# Covering a hydrophobic strip with charged edges

How can a small protein cover a hydrophobic surface while also accommodating the charges around it? The target, an HTH hxlR-type domain-containing protein from Bacteroidota, poses this problem with a helical site where nonpolar side chains lie beside acidic and basic ones. Every structure and outcome described here is computed, and none is measured.

Target sequence: MEHYQKELQAIQDALHIVSGRWKMPIIALLCNGEFRYSELEKGLPKITPRMLSKELRDLEQNELVIRKVHQTLPVKVTYELADYGYTLVPLIIELTNWGLAHREKIMNEKHKTAQP

Starting minibinder, 90 residues: GLSRQELRDGLRFLRFLDEGRDRYERALALAAAGEADERDRIHIPNYDLAMAYMREVFRRFRRDHGLESLPTEEVARRFAAYARRVLAQQ

The predicted pose of the binder on its target:
């Protein structure tokens, strides 16, 4: 009983990160380098500032994203993907591949049921 | 250093990048012409993500092995040989 609850929690932790509208797109943008908050906002059409701030905080708390304060004039704050954040890339690609294969399977089944 | 899982993923992504290069270049051209289909639209970001992953893996591999001055193609060959050698050990 206790072993299954640990496995369920691990699956739920992973789903917290890979689910949702914005965490994967933010990670994908940050694979390209360091970005200021405003640059991330521009790269994510329709995200609100409230949502972007929430997602960045969640990602930082999960050690996937690093917030840096640069000693420049004026002070510059940037976000970058942590080394740990790159470990999600294989998972993102596998999820995308599975989703495409699943869609193709469903489309093929619709063709079969549409035959006379 | 790089973990055994990172070595396995690295080898898989090198193969993916090599085998998918022509499709990626065609998908980019089709996207620029406004003619990309759904498969092209998925392949482009997946390819970009795999490149970003390998860029980070090679950065760490270069640092760990003193290969900072080598061109990426040579780093890729050395990485692949290293990964196969390590993964063959139990």
């Amino acid at each position: 009983m206790e072993h299954y609850q640990k496995e369920l929690q691990a699956i739920q932790d992973a789903l917290h990160i890979v689910s949702g509208r914005w965490k994967m797109p933010i990670i994908a943008l940050l694979c390209n380098g360091e970005f200021r908050y405003s640059e991330l906002e521009k790269g994510l059409p329709k995200i609100t500032p409230r949502m972007l701030s929430k997602e960045l905080r969640d990602l930082e708390q999960n050690e996937l994203v690093i917030r840096k304060v640069h000693q420049t004039l004026p002070v510059k704050v940037t976000y970058e993907l942590a080394d740990y954040g790159y470990t999600l890339v294989p998972l993102i690609i596998e999820l995308t591949n599975w989703g495409l294969a699943h869609r193709e399977k469903i489309m093929n089944e619709k063709h079969k049921t549409a035959q006379p | 250093g790089l973990s055994r899982q990172e070595l396995r993923d690295g080898l898989r992504f090198l193969r993916f990048l090599d085998e998918g290069r022509d499709r990626y270049e065609r998908a980019l051209a089709l996207a620029a012409a406004g003619e990309a289909d759904e498969r092209d639209r998925i392949h482009i970001p997946n390819y970009d993500l795999a490149m970003a992953y390998m860029r980070e893996v090679f950065r760490r591999f270069r640092r760990d092995h003193g290969l900072e001055s080598l061109p990426t193609e040579e780093v890729a060959r050395r990485f692949a040989a290293y990964a196969r050698r390590v993964l063959a050990q139990q």

The binder's first helix places Asp9, Arg12 and Phe13 against the target, and its second helix supplies the other contacts, from Glu38 to Arg59. Each candidate is made from the best design so far, called the baseline, and compared with it.

## The middle and ends of the second helix

With p.Asn46Leu and p.Tyr53Trp introduced, the predicted affinity of the binder for the target falls. In the baseline, Asn46 rests against target Ile93, while Tyr53 covers target Tyr86, Val89 and Pro90. The candidate cannot be placed reliably, so its contacts are unknown. The larger indole may fit poorly, but either substitution could be responsible, and neither is kept.

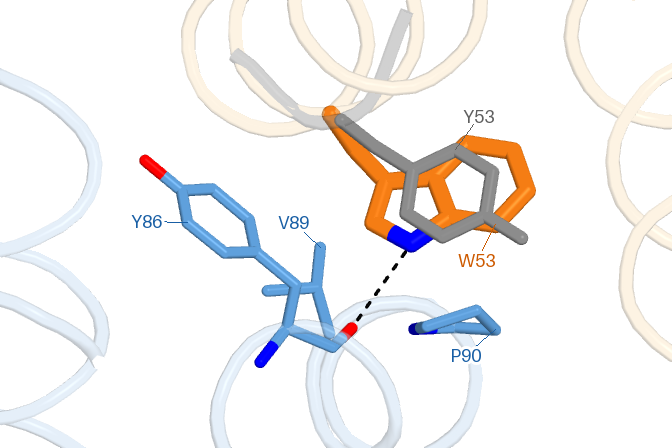
The p.Tyr53Trp substitution, with the old side chain in gray, the new one in orange, and target Tyr86, Val89 and Pro90 in blue. Here and below, any dashes link polar atoms that lie close in one sampled model; the discussion ignores those that don't recur across predictions.

If the binder takes on p.Glu38Trp and p.Ala50Tyr, its engagement with the target is predicted to be severely impaired. Binder Glu38 forms a salt bridge with target Arg103, and binder Ala50 only grazes target Ile93. No dependable complex emerges for the candidate. Losing the charge pair and crowding the interface with large rings are both plausible causes.

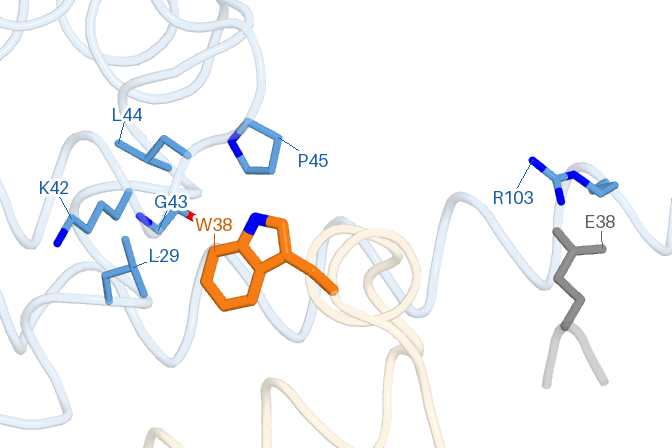
The p.Glu38Trp variant laid onto the earlier design's pose, with target residues including Leu29, Lys42 and Arg103.

The p.Arg59Pro variant's computed binding falls far short of the baseline. Binder Arg59 pairs with target Asp83, whereas the proline variant has no trustworthy position on the target. Proline lacks both the positive charge and the backbone amide hydrogen that a helix uses, so it may cost the salt bridge and the local structure together.

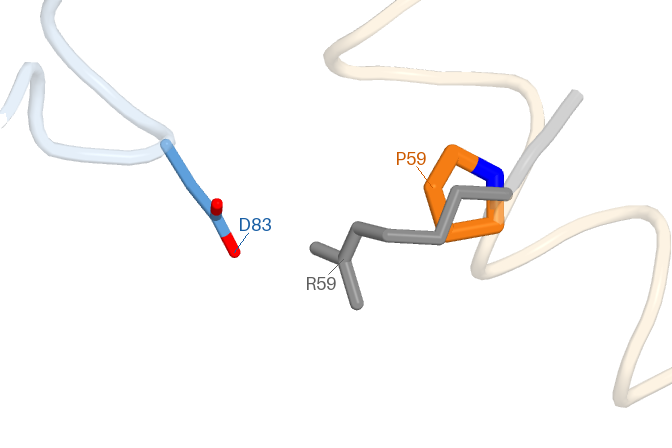
The p.Arg59Pro substitution beside target Asp83.

It would seem that p.Arg39Pro with p.Ala50Leu leaves predicted affinity much lower. Binder Arg39 lies against target Leu100, and binder Ala50 sits just within reach of target Ile93. The new contacts cannot be assigned. Proline may distort the helix, or leucine may need more room than position 50 offers. Both enlargements of Ala50 come with a second substitution, so crowding remains a conjecture.

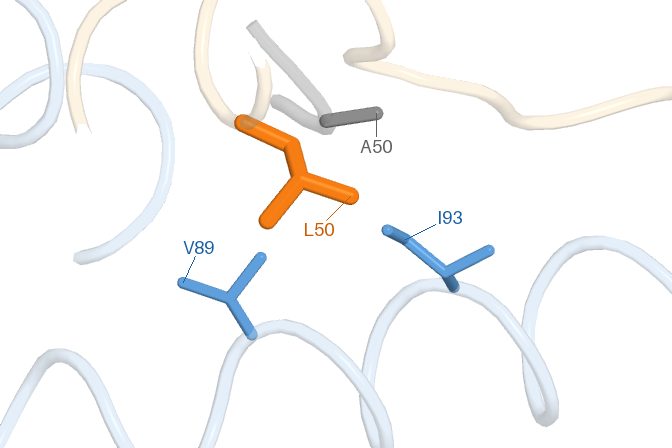
The p.Ala50Leu substitution near target Val89 and Ile93.

Following p.Asn46Gln, the target is expected to be bound about as well as by the baseline. Where asparagine simply leans on target Ile93, the longer glutamine hydrogen-bonds to that residue's backbone and to target Asn97, and also touches target Thr96. Polar groups give up bonds to water when they pair, which may cancel the benefit. The starting design remains the baseline.

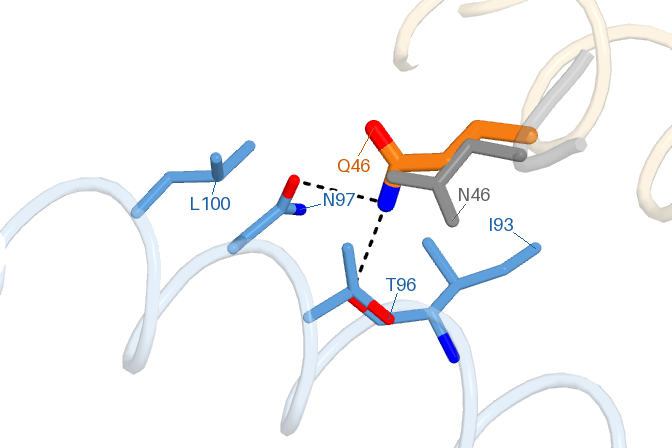
The p.Asn46Gln substitution among target Ile93, Thr96, Asn97 and Leu100.

Adding p.Ile42Phe and p.Arg55Phe to the binder is predicted to make binding much weaker. Binder Ile42 meets target Leu100, and binder Arg55 donates a hydrogen bond to the backbone of target Cys31. The candidate's placement is uncertain. A phenyl ring cannot supply that hydrogen bond at position 55 and may be too bulky at 42, but the effects cannot be separated.

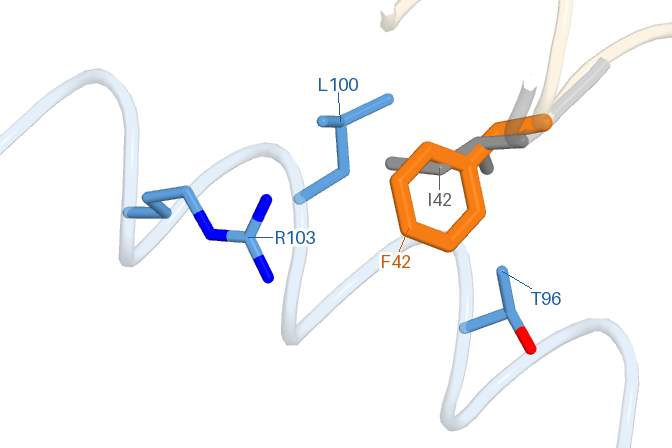
The p.Ile42Phe substitution near target Thr96, Leu100 and Arg103.

## The patch around target Ala28 and Ile92

With p.Leu49Ile introduced, predicted affinity drops sharply. Binder Leu49 nestles against target Ala28, Cys31 and Ile93, while the isoleucine variant yields no reliable complex. These side chains are isomers with similar hydrophobicity, so shape is the likely issue. Isoleucine branches at the beta carbon, putting bulk near the backbone, whereas leucine branches farther out.

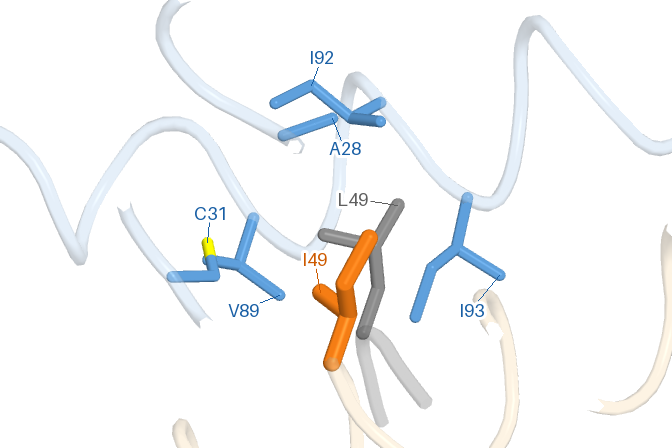
The p.Leu49Ile substitution among target Ala28, Cys31, Val89, Ile92 and Ile93.

If the binder takes on p.Pro45Phe, its modelled engagement with the target is greatly enhanced. Binder Pro45 makes no consistent contact, but phenylalanine reaches target Ala28, Ile92 and Thr96. The ring probably extends the buried surface one helical turn from binder Leu49, and removing proline may also steady the helix. This candidate becomes the baseline.

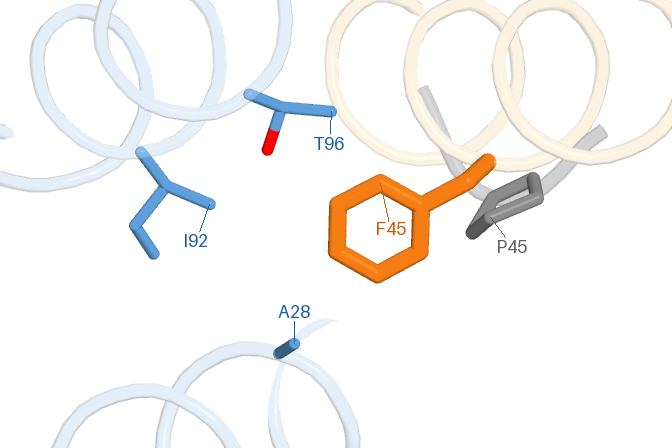
The p.Pro45Phe substitution with target Ala28, Ile92 and Thr96.

The p.Leu49Pro variant's predicted binding underperforms the new baseline by a wide margin. Binder Leu49 now touches target Ile92 as well as Ala28, Cys31 and Ile93. With proline, the binder has no dependable placement. The short ring probably leaves this patch uncovered while disturbing the helix at the center of the interface.

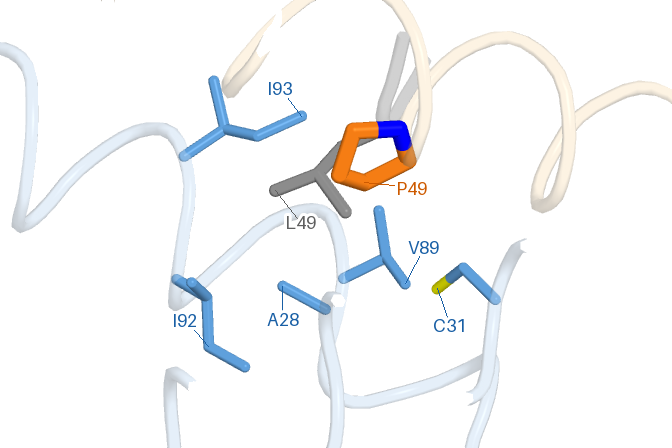
The p.Leu49Pro substitution near target Ala28, Cys31, Ile92 and Ile93.

It would seem that p.Phe45Ile with p.Leu49Met leaves computed affinity about where it was. Isoleucine at 45 only brushes target Ala28, giving up the ring's broader packing, while methionine at 49 retains all of leucine's partners. Flexible methionine may compensate, although the contacts do not explain why losing the ring costs so little. The baseline keeps Phe45 and Leu49.

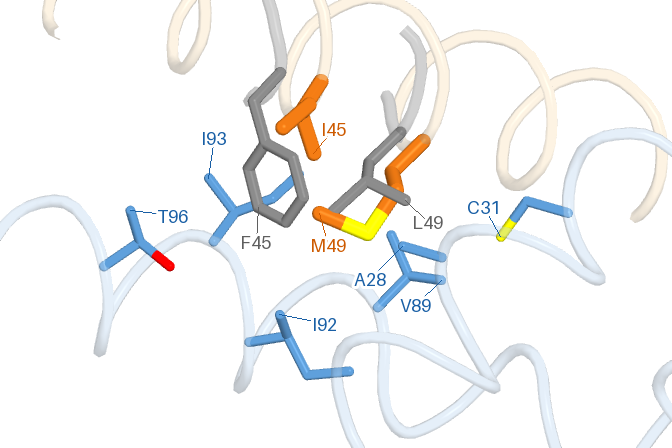
The p.Phe45Ile and p.Leu49Met substitutions with target Ala28, Cys31, Ile92, Ile93 and Thr96.

## The rim of the interface

Following p.Arg12Lys, the target is predicted to be held about as well as by the baseline. Arg12, on the binder's first helix, forms a salt bridge with target Glu94, which lysine scarcely reaches. Either a nearby positive charge suffices or this pair contributes little. Arginine stays.

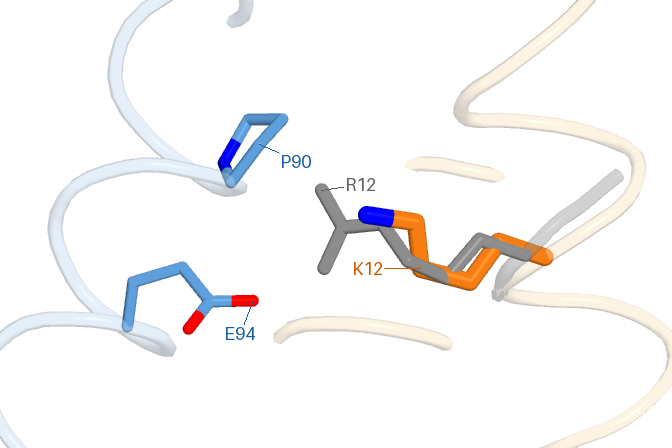
The p.Arg12Lys substitution beside target Pro90 and Glu94.

Adding p.Ala52Gly should make little difference to predicted binding. The methyl group of binder Ala52 rests on target Cys31, whereas glycine only skims target Cys31, Asn32 and Tyr86. Elsewhere, target Asn32 gains a backbone hydrogen bond with binder Asp48 and a hydrogen bond with binder Arg55, perhaps offsetting the lost packing. The substitution is not carried forward.

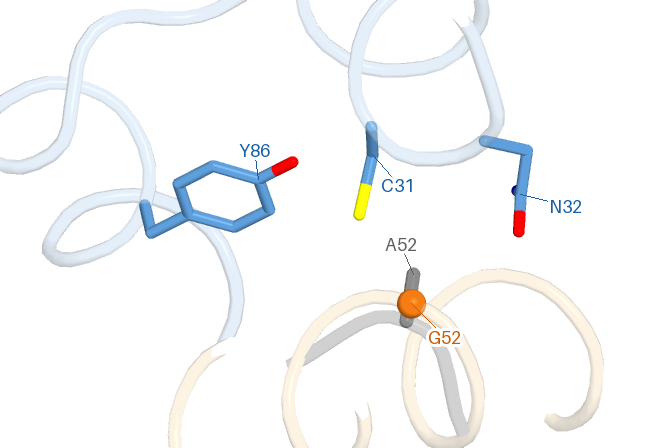
The p.Ala52Gly substitution near target Cys31, Asn32 and Tyr86.

With p.Glu56Val introduced, computed affinity holds steady. Binder Glu56 lies against target Tyr86, with its negative charge close to that of target Asp83. Valine keeps the tyrosine contact and removes the like-charge pairing. The repulsion may be mild, or valine's modest helix preference may cancel the relief. The baseline is unchanged.

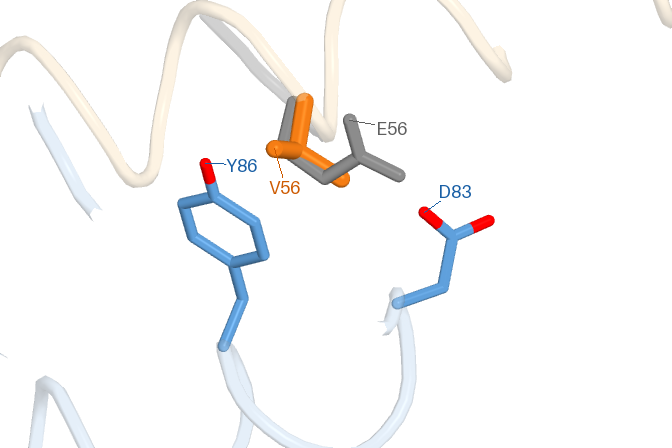
The p.Glu56Val substitution with target Asp83 and Tyr86.

## The surface around target Leu100

If the binder takes on p.Arg39Glu, its engagement with the target is expected to be impaired. In the current baseline, Arg39 forms a salt bridge with target Glu104. Glutamate puts a negative charge beside that same carboxylate, and exchanging attraction for repulsion probably accounts for the loss. Arginine is retained.

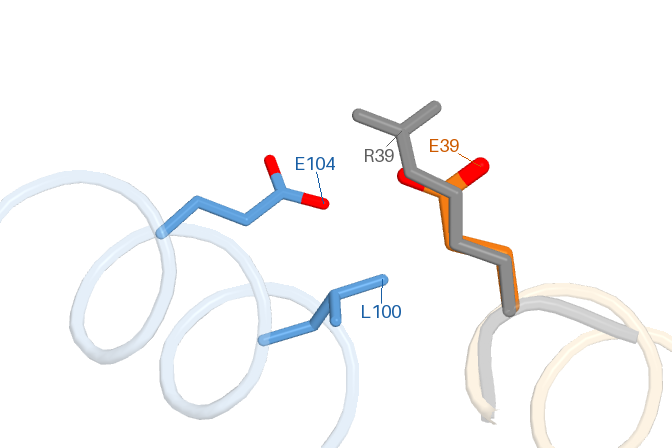
The p.Arg39Glu substitution beside target Leu100 and Glu104.

The p.Ile42Val variant's predicted binding outperforms the baseline. Both side chains contact target Thr96 and Leu100, so the partners alone do not explain the gain. Valine is one carbon smaller and may let the helices settle together more comfortably, a reading consistent with the poor result of the candidate carrying Phe42. Val42 joins Phe45 in the baseline.

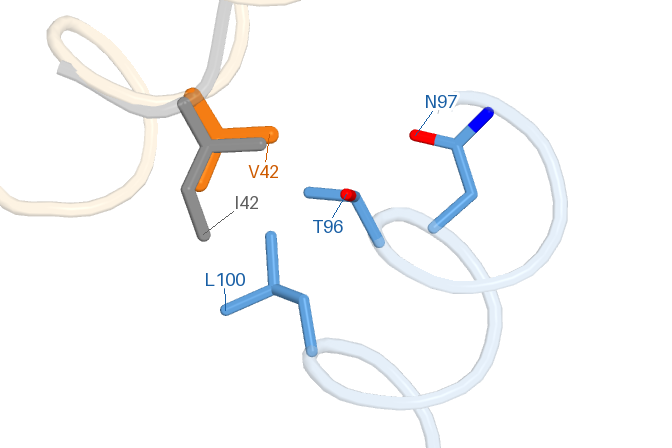
The p.Ile42Val substitution near target Thr96, Asn97 and Leu100.

## From target Asp83 to Asn97

It would seem that p.Tyr53Arg with p.Glu56Asn leaves predicted affinity essentially unchanged. Like tyrosine, binder Arg53 contacts target Tyr86 and Val89, but it trades Pro90 for Thr87 and hydrogen-bonds to the Tyr86 backbone. Binder Asn56 keeps its Tyr86 contact and replaces the like-charge pairing with a hydrogen bond to target Asp83, which also gains packing and a salt bridge from binder Arg60. These polar gains may only balance the loss of the aromatic ring. Neither substitution is kept.

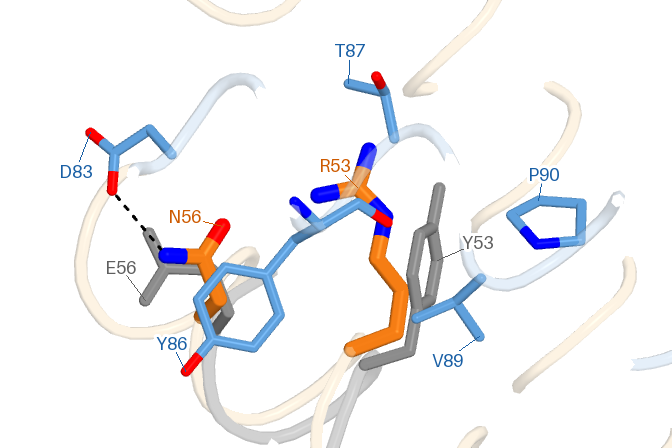
The p.Tyr53Arg and p.Glu56Asn substitutions among target Asp83, Tyr86, Thr87, Val89 and Pro90.

Following p.Asn46Thr and p.Glu56Met, the target is predicted to be bound better than by the baseline. Binder Asn46 here touches target Ile93 and hydrogen-bonds to target Asn97. Threonine gives up that bond and fits against target Ile93 and Thr96. Methionine at 56 removes the negative charge near target Asp83 and lies along both that residue and target Tyr86. Improved packing at either position could explain the result, and neither substitution is tested alone. Both are carried forward.

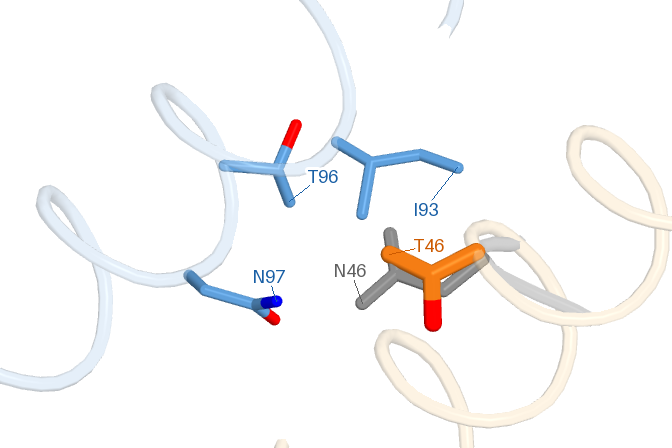
The p.Asn46Thr substitution with target Ile93, Thr96 and Asn97.

## The whole interface

The best design combines p.Ile42Val, p.Pro45Phe, p.Asn46Thr and p.Glu56Met. Its predicted binding is far better than that of the starting design, and its interface is modelled with confidence.

Final sequence: GLSRQELRDGLRFLRFLDEGRDRYERALALAAAGEADERDRVHIFTYDLAMAYMRMVFRRFRRDHGLESLPTEEVARRFAAYARRVLAQQ

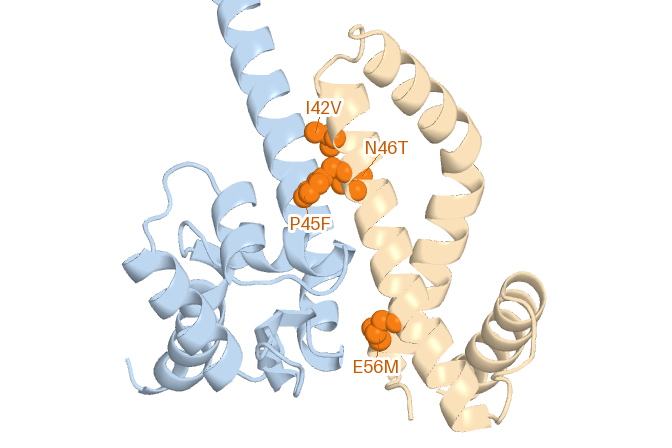
The final complex, with the target in pale blue, the binder in pale orange, and side chains that differ from the start as orange spheres.

The predictions favor a closely fitted hydrophobic center on the binder's second helix. Phe45 and Leu49 cover the target patch around Ala28 and Ile92, with Ile45 and Met49 together a comparable alternative. Position 49 appears to need a nonpolar side chain that reaches outward without beta branching. Compact valine suits position 42, and Thr46 with Met56 is favored as a pair. Binder Phe13 and Tyr53 continue the packing over target Val89 and Pro90, although Phe13 is never varied.

At the edges, the predictions favor complementary charges, most clearly binder Arg39 opposite target Glu104. Binder Arg59 opposite target Asp83 and binder Glu38 opposite target Arg103 also seem worth keeping, though their tests are confounded by proline or a second substitution. Binder position 12 tolerates lysine and position 52 tolerates glycine, while added hydrogen bonds do not reliably improve predicted binding.

The predictions disfavor proline along the contact helix, isoleucine at position 49 and a negative charge at 39. More tentatively, since the evidence comes from paired substitutions, they also disfavor bulky side chains at binder positions 42 and 50.